Researcher: The target is a bacterial diguanylate cyclase, possibly just one domain of it.

Its sequence: MMSTGIWLAIGCWWRSRGLLRERTRQSDSVGRWGGEEFLVLCPQTGLSQAEIGAERIRDAVGGRDFGLGHRLSLSAGVAELRPDDTPDSLLQRADEALYRAKRSGRDRVCVAP

The starting antibody Fv: VH: QVQLVQSGAEVKKPGSSVKVSCKASGGDFLLATISWVRQAPGQGLEWMGWISPLFVTTNYAQKFQGRVIITADESSNTAYMELNSLKSEDTAVYYCAKHYNKIIIYSGRSDHGGLDIWGQGTMVTVSS VL: DIVLTQTPLSLPVSLGDQASISCRSSQSLVFLFGITLLHWYLQKPGQSPKLLIYKVSNRFSGVPDRFSGSGSGTDFTLKISRVEAEDLGVYFCSQADLSFRFTFGAGTKLELK

In silico complex, binder last:
């Protein structure tokens, strides 16, 4: 089944540089991102700023003719890093928000609680 | 391809301010992040900060916090760097350079994350 | 801030020589997903710096294959297999964390004997 849209999982943080430093090895979750699904990490960006940016990207994608014979849409799930997040839990919350955007009719931005 | 063209050289007195412009053309200004990097005569490179128009966010090097203001004007595709309370030690060439402040992961790979397009530089001389 | 120490600071060569430049970081540069934003720039006389190598070992567009980068963790090396006149100038290593806070090494001047 080929998607007609782009899917973004967005993790963002304001001032948590040390929490994302990897000391041992790469996260296994990196390998899941491909096709029309992108993982975007947004430093120095709070939840409200990331949501605004995602909406701007969604508008730009939806308004552009990519020469495909149809318009593309963009769906995004956004999560802001919490003090008790690991890298994997941040990404899981963003992915769950993206899943809600897909189930809610696509072409929208959802934020994680 | 994005090109960055900076404003011309400036001569300033100590205690004054300077505002250098960096006009982008040929690309998506909204998606670019513009860093400012300076180089004193005969010296190395020193990162000052960046602005992301997409998220309306900035990040400043600690050394310049409180003295530097980086802004952007989307309608003119221009970024600005203002450095206040100038001292003779601020004499340098000031560069703008493009990068992205996001890490995009696709097919298990990330983008380059480097400063890939640089302006021509603006000489700022601070002398009494 | 992460300090990058380049050696040597001056590297006199004859055309056709091999050249090797070291960049040592005060801290490990391995971040989330194994990302290491260790880059090399070349600044030719009277010009702006240009990106040469990104993420340790990847040549930027248009960079000849005589340039290679290697290393991991805290120790990194740029090599030039056969120096040409157009390679003369100052080489800078740089690093960024995931907030894109850049620092630079002091530079290595590649110059003719």
């Amino acid at each position: 089944m080929m998607s007609t849209g782009i899917w973004l999982a967005i993790g963002c943080w304001w001032r948590s540089r040390g929490l994302l430093r990897e000391r041992t090895r790469q996260s296994d979750s990196v390998g899941r991102w491909g096709g029309e699904e992108f993982l975007v990490l947004c430093p120095q960006t709070g939840l409200s700023q990331a949501e605004i940016g995602a909406e701007r990207i969604r508008d730009a994608v939806g308004g552009r003719d990519f020469g495909l014979g149809h318009r593309l849409s963009l769906s995004a799930g956004v999560a802001e890093l919490r003090p008790d997040d690991t890298p994997d839990s941040l990404l899981q919350r963003a992915d769950e928000a993206l899943y809600r955007a897909k189930r809610s009719g696509r072409d929208r931005v959802c934020v994680a609680p | 391809q994005v090109q960055l063209v900076q404003s011309g050289a400036e001569v300033k007195k100590p205690g004054s301010s300077v505002k250098v412009s960096c006009k982008a053309s040929g690309g998506d200004f909204l998606l670019a992040t513009i860093s400012w990097v300076r180089q004193a005569p005969g010296q190395g490179l020193e990162w000052m900060g960046w602005i992301s128009p997409l998220f309306v966010t900035t990040n400043y090097a600690q050394k310049f916090q409180g003295r530097v203001i980086i802004t952007a004007d989307e309608s003119s595709n221009t970024a600005y760097m203002e450095l206040n309370s100038l001292k003779s030690e601020d004499t340098a060439v000031y560069y703008c350079a493009k990068h992205y402040n996001k890490i995009i992961i696709y097919s298990g790979r990330s983008d380059h994350g480097g400063l890939d397009i640089w302006g021509q530089g603006t000489m700022v001389t601070v002398s009494s | 801030d992460i300090v990058l120490t380049q050696t040597p600071l001056s590297l006199p060569v004859s055309l056709g020589d091999q050249a090797s430049i070291s960049c040592r970081s005060s801290q490990s540069l391995v971040f989330l997903f194994g990302i290491t934003l260790l880059h090399w720039y070349l600044q030719k006389p009277g010009q702006s710096p240009k990106l040469l190598i990104y993420k340790v070992s990847n040549r930027f567009s248009g960079v000849p294959d005589r340039f290679s980068g290697s290393g991991s963790g805290t120790d990194f090396t740029l090599k030039i297999s056969r120096v040409e006149a157009e390679d003369l100038g100052v080489y800078f290593c740089s690093q960024a964390d995931l907030s894109f806070r850049f620092t630079f090494g002091a530079g290595t001047k590649l110059e003719l004997k």

Where is the site?

Modeller: It spans strands, helices and nearby loops of the target. All structures and binding effects here are computed, and none is measured. HC and LC mark the binder's heavy and light chains, each numbered sequentially rather than by an antibody scheme. Each trial is compared with the parent sequence, the best design so far.

Researcher: If the HC I103W variant were built, would it beat the starting design at binding?

Modeller: Probably not; it is predicted to fall short. The mutation replaces a branched aliphatic side chain in CDR-H3 with a bulky indole. Neither version has a reliable placement on the target, so contacts cannot explain the drop. HC Ile103 stays.

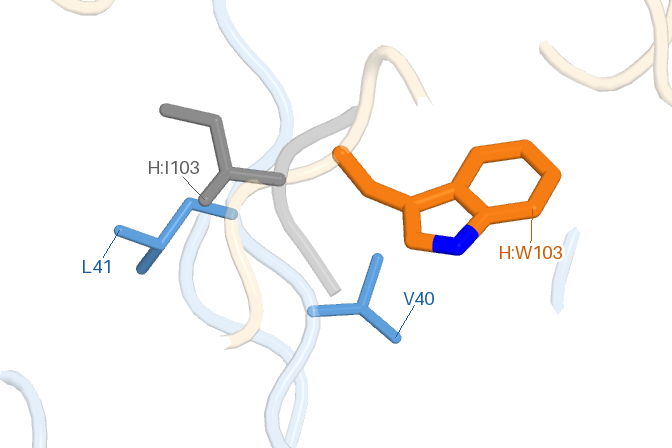
HC I103W, with the old side chain in gray, the new one in orange, and target Val40 and Leu41 in blue. The close-ups each come from a single predicted structure, whose polar contacts are dashed; only those that persist from model to model count as bonds in the text.

Researcher: Is HC T57H with LC V30H predicted to strengthen or weaken binding?

Modeller: Predicted to weaken it. Small branched residues in CDR-H2 and CDR-L1 both become larger, polar imidazoles. The binding arrangement remains uncertain, and neither mutation can be blamed alone. Both are dropped.

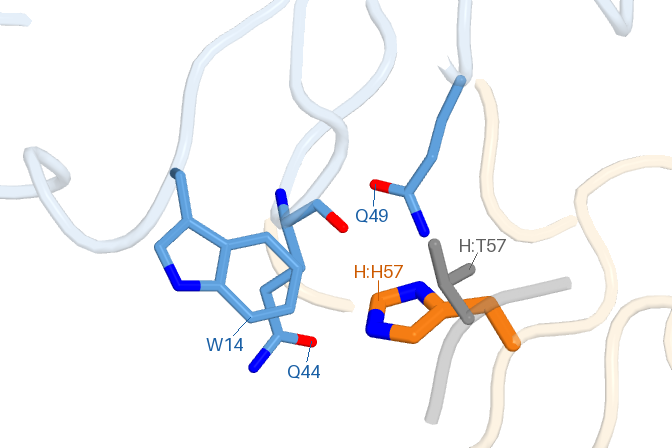
HC T57H, shown with target Trp14, Gln44 and Gln49.

Researcher: Which direction does binding move with HC L30W?

Modeller: Upward, in the prediction. With leucine there is no dependable pose, but now one emerges, with HC Trp30 of CDR-H1 lying against target Arg56, Ile57 and Ala60. The broad indole plausibly covers this helical patch, including the arginine's aliphatic stem, better than leucine can. It joins the parent sequence.

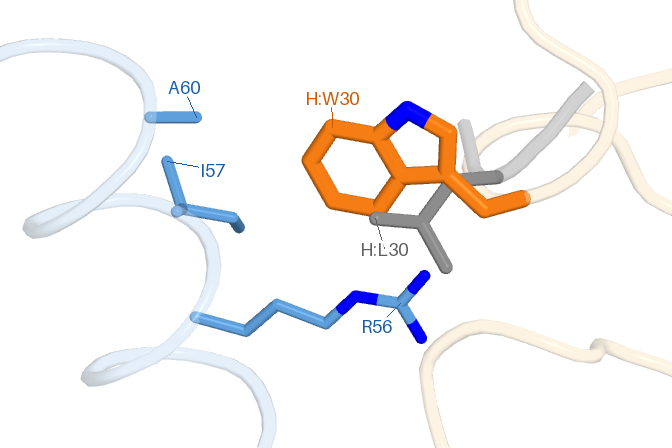
HC L30W, shown with target Arg56, Ile57 and Ala60.

Researcher: I'm thinking about HC L54A. Is it worth it?

Modeller: Probably not; binding is predicted to fall. HC Leu54 in CDR-H2 rests on target Gly53, Arg56 and Ile57, and with alanine the pose becomes uncertain. Glycine leaves a hollow on a helix surface, which leucine may fill where a methyl group cannot. The leucine stays.

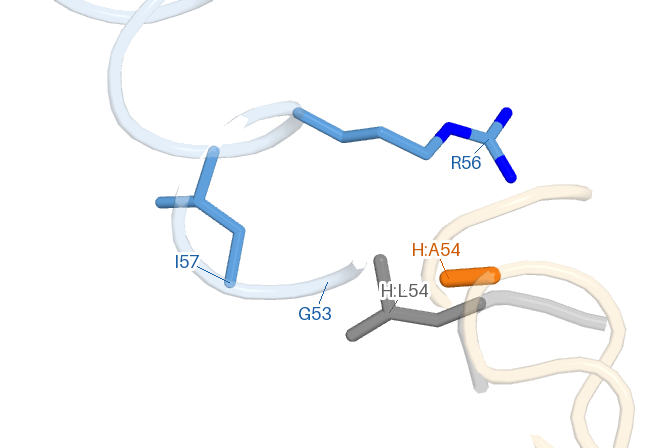
HC L54A, shown with target Gly53, Arg56 and Ile57.

Researcher: Would an LC S99M variant bind better than the parent sequence?

Modeller: Probably not; it is expected to fall far short. LC Ser99 in CDR-L3 hydrogen-bonds to target Trp13, while the methionine variant cannot be placed reliably. The lost bond or the longer side chain could be responsible, and this trial cannot separate them. Serine is retained.

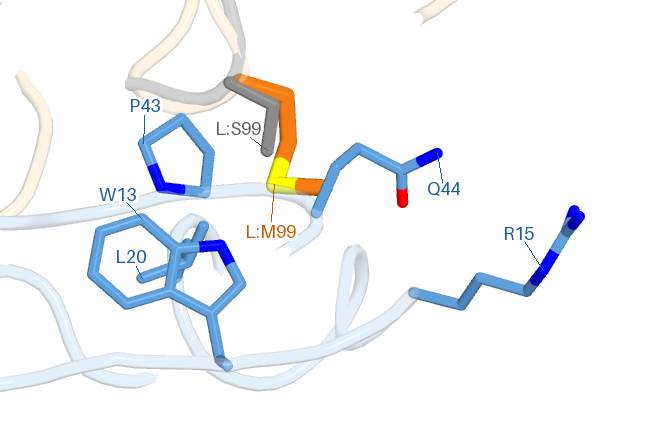
LC S99M, shown with target Trp13, Arg15, Leu20, Pro43 and Gln44.

Researcher: Does LC S99G strengthen or weaken predicted binding?

Modeller: Neither; it stays about the same. Glycine gives up the bond to target Trp13 and only grazes target Pro43, while HC Thr57 gains contact with target Trp14. That suggests the bond is dispensable and methionine's trouble is its size. The parent sequence is unchanged.

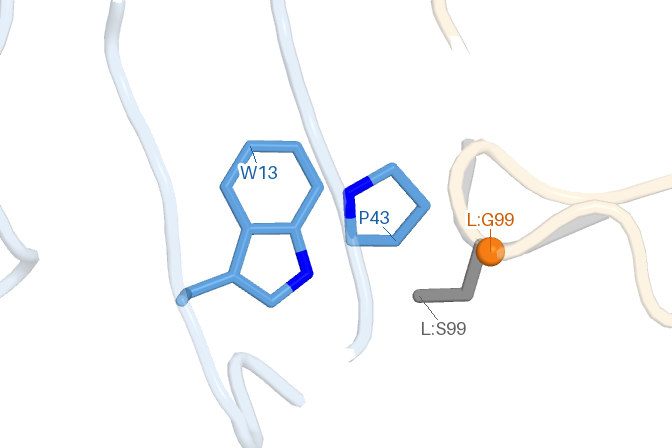
LC S99G, shown with target Trp13 and Pro43.

Researcher: Which way does binding go with HC N59F?

Modeller: Predicted binding goes up. Both residues at this CDR-H2 position sit against target Gln44, though the ring offers a wider surface. Elsewhere, HC Thr57 meets target Trp14, LC Phe33 meets target Leu41 and LC Phe100 meets target Pro43, while LC Ser99 loses its bond to target Trp13. The gain may come from both chains settling more snugly. HC Phe59 is carried forward.

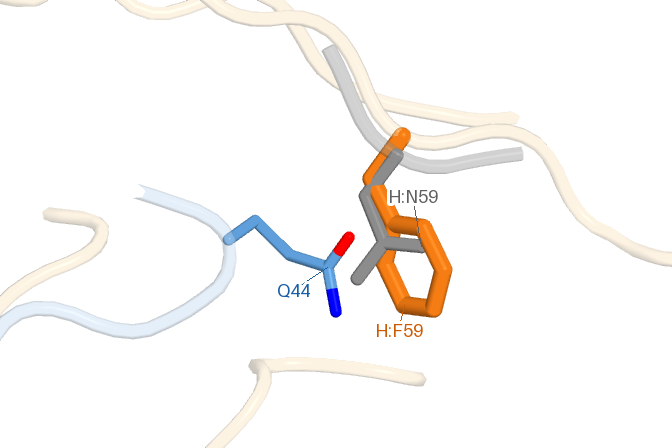
HC N59F, shown with target Gln44.

Researcher: Is HC I105M worth making?

Modeller: Not for binding; no real change is expected. Either side chain at this CDR-H3 position touches target Val30 and Leu39, and the main-chain hydrogen bond with that leucine persists. The two similarly sized hydrophobic residues seem to do the same job. Isoleucine stays.

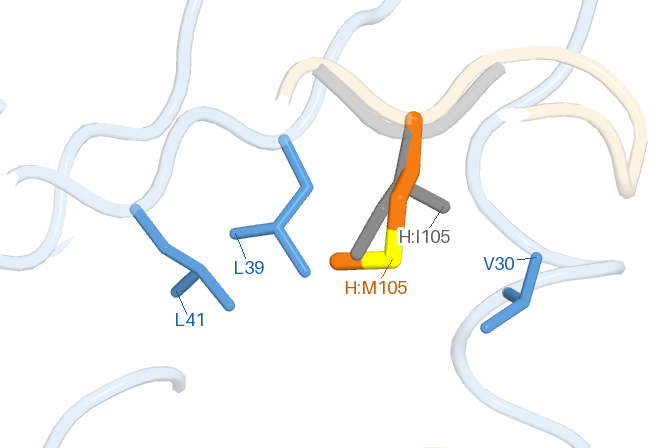
HC I105M, shown with target Val30, Leu39 and Leu41.

Researcher: Suppose LC F31Y were built. Would it beat the parent sequence?

Modeller: Probably not; they are predicted to be about even. Both CDR-L1 rings lean on target Arg21, and tyrosine adds a hydrogen bond to it. That bond may merely replace one with water. The mutation is left out.

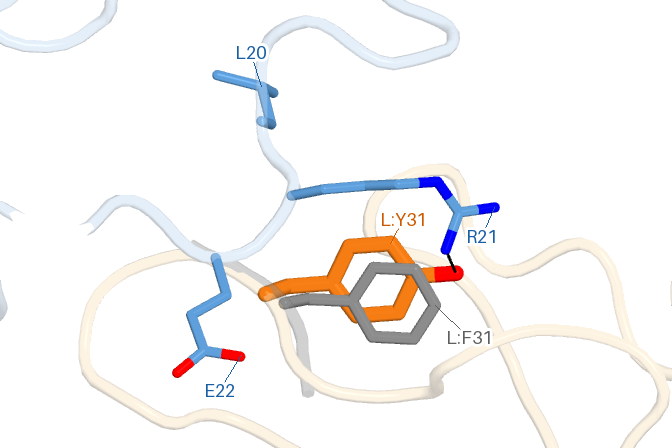
LC F31Y, shown with target Leu20, Arg21 and Glu22.

Researcher: Should LC F33L strengthen binding or weaken it?

Modeller: It is predicted to weaken it. LC Phe33 in CDR-L1 nestles among target Val30, Leu39, Leu41 and Leu91. Leucine loses those contacts and instead makes a backbone hydrogen bond to target Glu22, while LC Leu98 picks up target Trp13. The hydrophobic cluster apparently suits the larger, flat ring, which is kept.

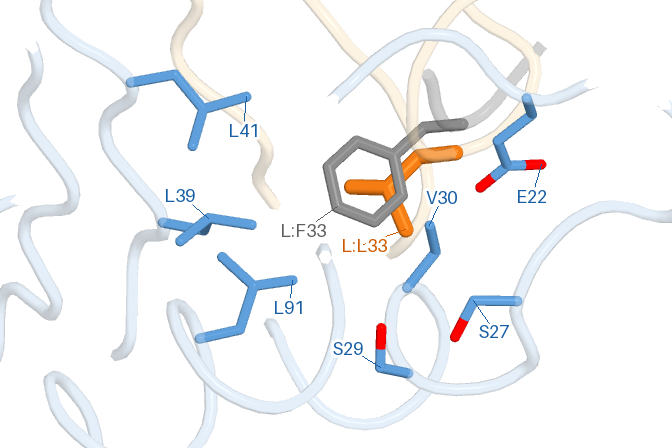
LC F33L, shown with target residues including Glu22, Val30, Leu39, Leu41 and Leu91.

Researcher: Which direction does binding move with HC W30E?

Modeller: Sharply downward, as modelled. Tryptophan covers target Arg56, Ile57 and Ala60, whereas glutamate leaves no trustworthy pose. A salt bridge to the arginine might look tempting, but with leucine also inferior, the patch seems to favor a broad aromatic surface. Tryptophan remains.

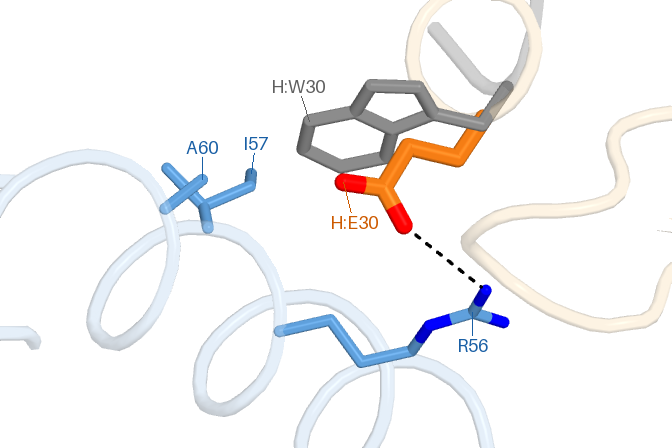
HC W30E, shown with target Arg56, Ile57 and Ala60.

Researcher: What about LC L98S? Is it worth it?

Modeller: Probably, yes. A gain in binding is predicted. Leucine at this CDR-L3 position touches target Leu20, while serine hydrogen-bonds to target Ser16 and, through its backbone, to target Trp13. A small polar residue may let the loop approach more closely.

Other contacts shift too. LC Phe31 moves from target Arg21 to Trp13, LC Leu32 reaches target Leu41, and HC Phe55 reaches target Gln49. HC Ile104 leaves target Phe38, and LC Ser28 loses its backbone bond to target Arg21. The mutation enters the parent sequence.

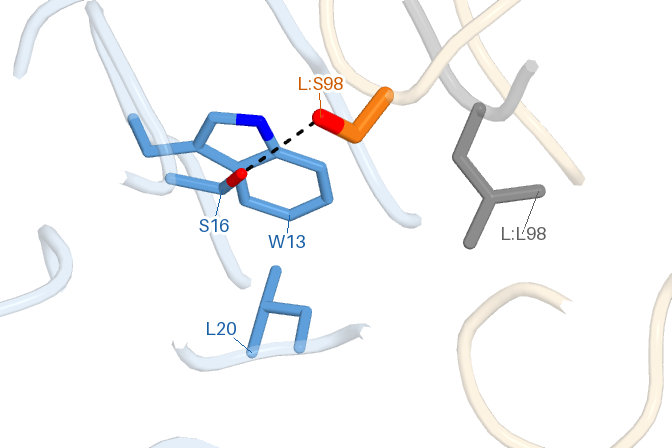
LC L98S, shown with target Trp13, Ser16 and Leu20.

Researcher: Would a variant with HC I105M and LC S99T outdo the parent sequence?

Modeller: Probably not; its computed binding is weaker. HC Met105 keeps the packing and main-chain bond with target Leu39 but trades target Leu41 for Val30. LC Thr99 still touches target Gln44, without the hydrogen bond serine now makes there. HC Tyr106 also loses contact with target Gly34, and LC Phe31 with target Trp13.

Extra bulk at LC 99 would fit the earlier trials, but the neutral HC I105M result comes from a different parent sequence, so the cause is unresolved. Neither is kept.

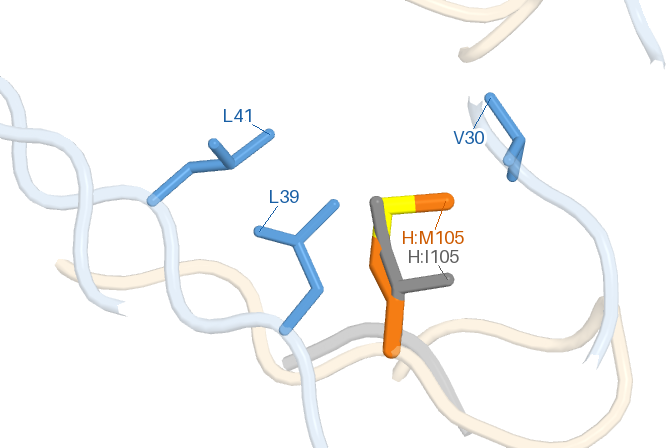
HC I105M, shown with target Val30, Leu39 and Leu41.

Researcher: Are HC S107R and LC L32I together predicted to strengthen or weaken binding?

Modeller: Predicted to strengthen it. In CDR-H3, the main-chain bond at HC 107 moves from target Trp33 to Gly34, with no salt bridge from the arginine. In CDR-L1, LC Ile32 keeps leucine's contacts with target Leu20, Leu41 and Pro87 but loses the main-chain bond to target Leu20.

HC Tyr106 gives up target Gly34 and Gly35, including a hydrogen bond, and gains target Glu37. HC Ile103 now presses on target Leu41, and LC Phe33 on target Trp33. The loops may fit better overall, though neither mutation can be credited alone. Both are kept.

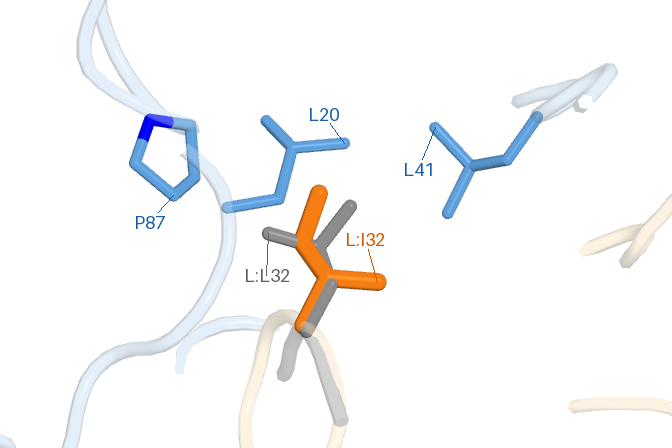
LC L32I, shown with target Leu20, Leu41 and Pro87.

Researcher: Which design comes out best?

Modeller: The one carrying HC L30W, N59F and S107R with LC L32I and L98S. It is predicted to bind far better than the start, with moderate confidence in its interface.

Its sequence: VH: QVQLVQSGAEVKKPGSSVKVSCKASGGDFWLATISWVRQAPGQGLEWMGWISPLFVTTFYAQKFQGRVIITADESSNTAYMELNSLKSEDTAVYYCAKHYNKIIIYRGRSDHGGLDIWGQGTMVTVSS VL: DIVLTQTPLSLPVSLGDQASISCRSSQSLVFIFGITLLHWYLQKPGQSPKLLIYKVSNRFSGVPDRFSGSGSGTDFTLKISRVEAEDLGVYFCSQADSSFRFTFGAGTKLELK

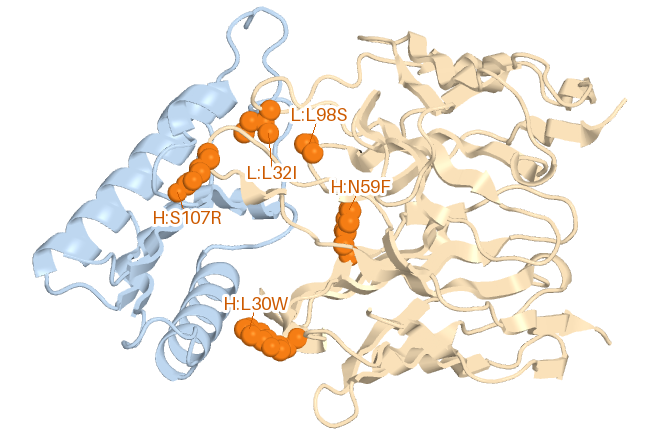
The final complex, with the target in pale blue, the binder in pale orange, and side chains that differ from the start as orange spheres.

Researcher: So what does this target want from a binder?

Modeller: The predictions favor hydrophobic cover on the target helix from Gly53 to Ala60, with a large aromatic at HC 30 and leucine at HC 54. Alongside them, HC Phe55 adds packing and HC Glu74 forms a salt bridge with target Arg56. They also favor aromatic rings at LC 33, against target Val30, Leu41 and Leu91, and at HC 59, against target Gln44.

In the modelled complex, HC Ile103 and Ile105 pair their backbones with the target strand at Leu41 and Leu39, and HC Arg107 bonds likewise to target Gly34. That arginine is supported only together with LC Ile32. In CDR-L3, small residues fare best: serine at LC 98, and serine or glycine at LC 99.

The predictions argue against glutamate at HC 30, shrinking HC 54 or LC 33, and enlarging LC 99. Tryptophan at HC 103 and paired histidines at HC 57 and LC 30 also fare worse, at least in the starting design. An added hydrogen bond alone, as at LC 31, need not improve predicted binding.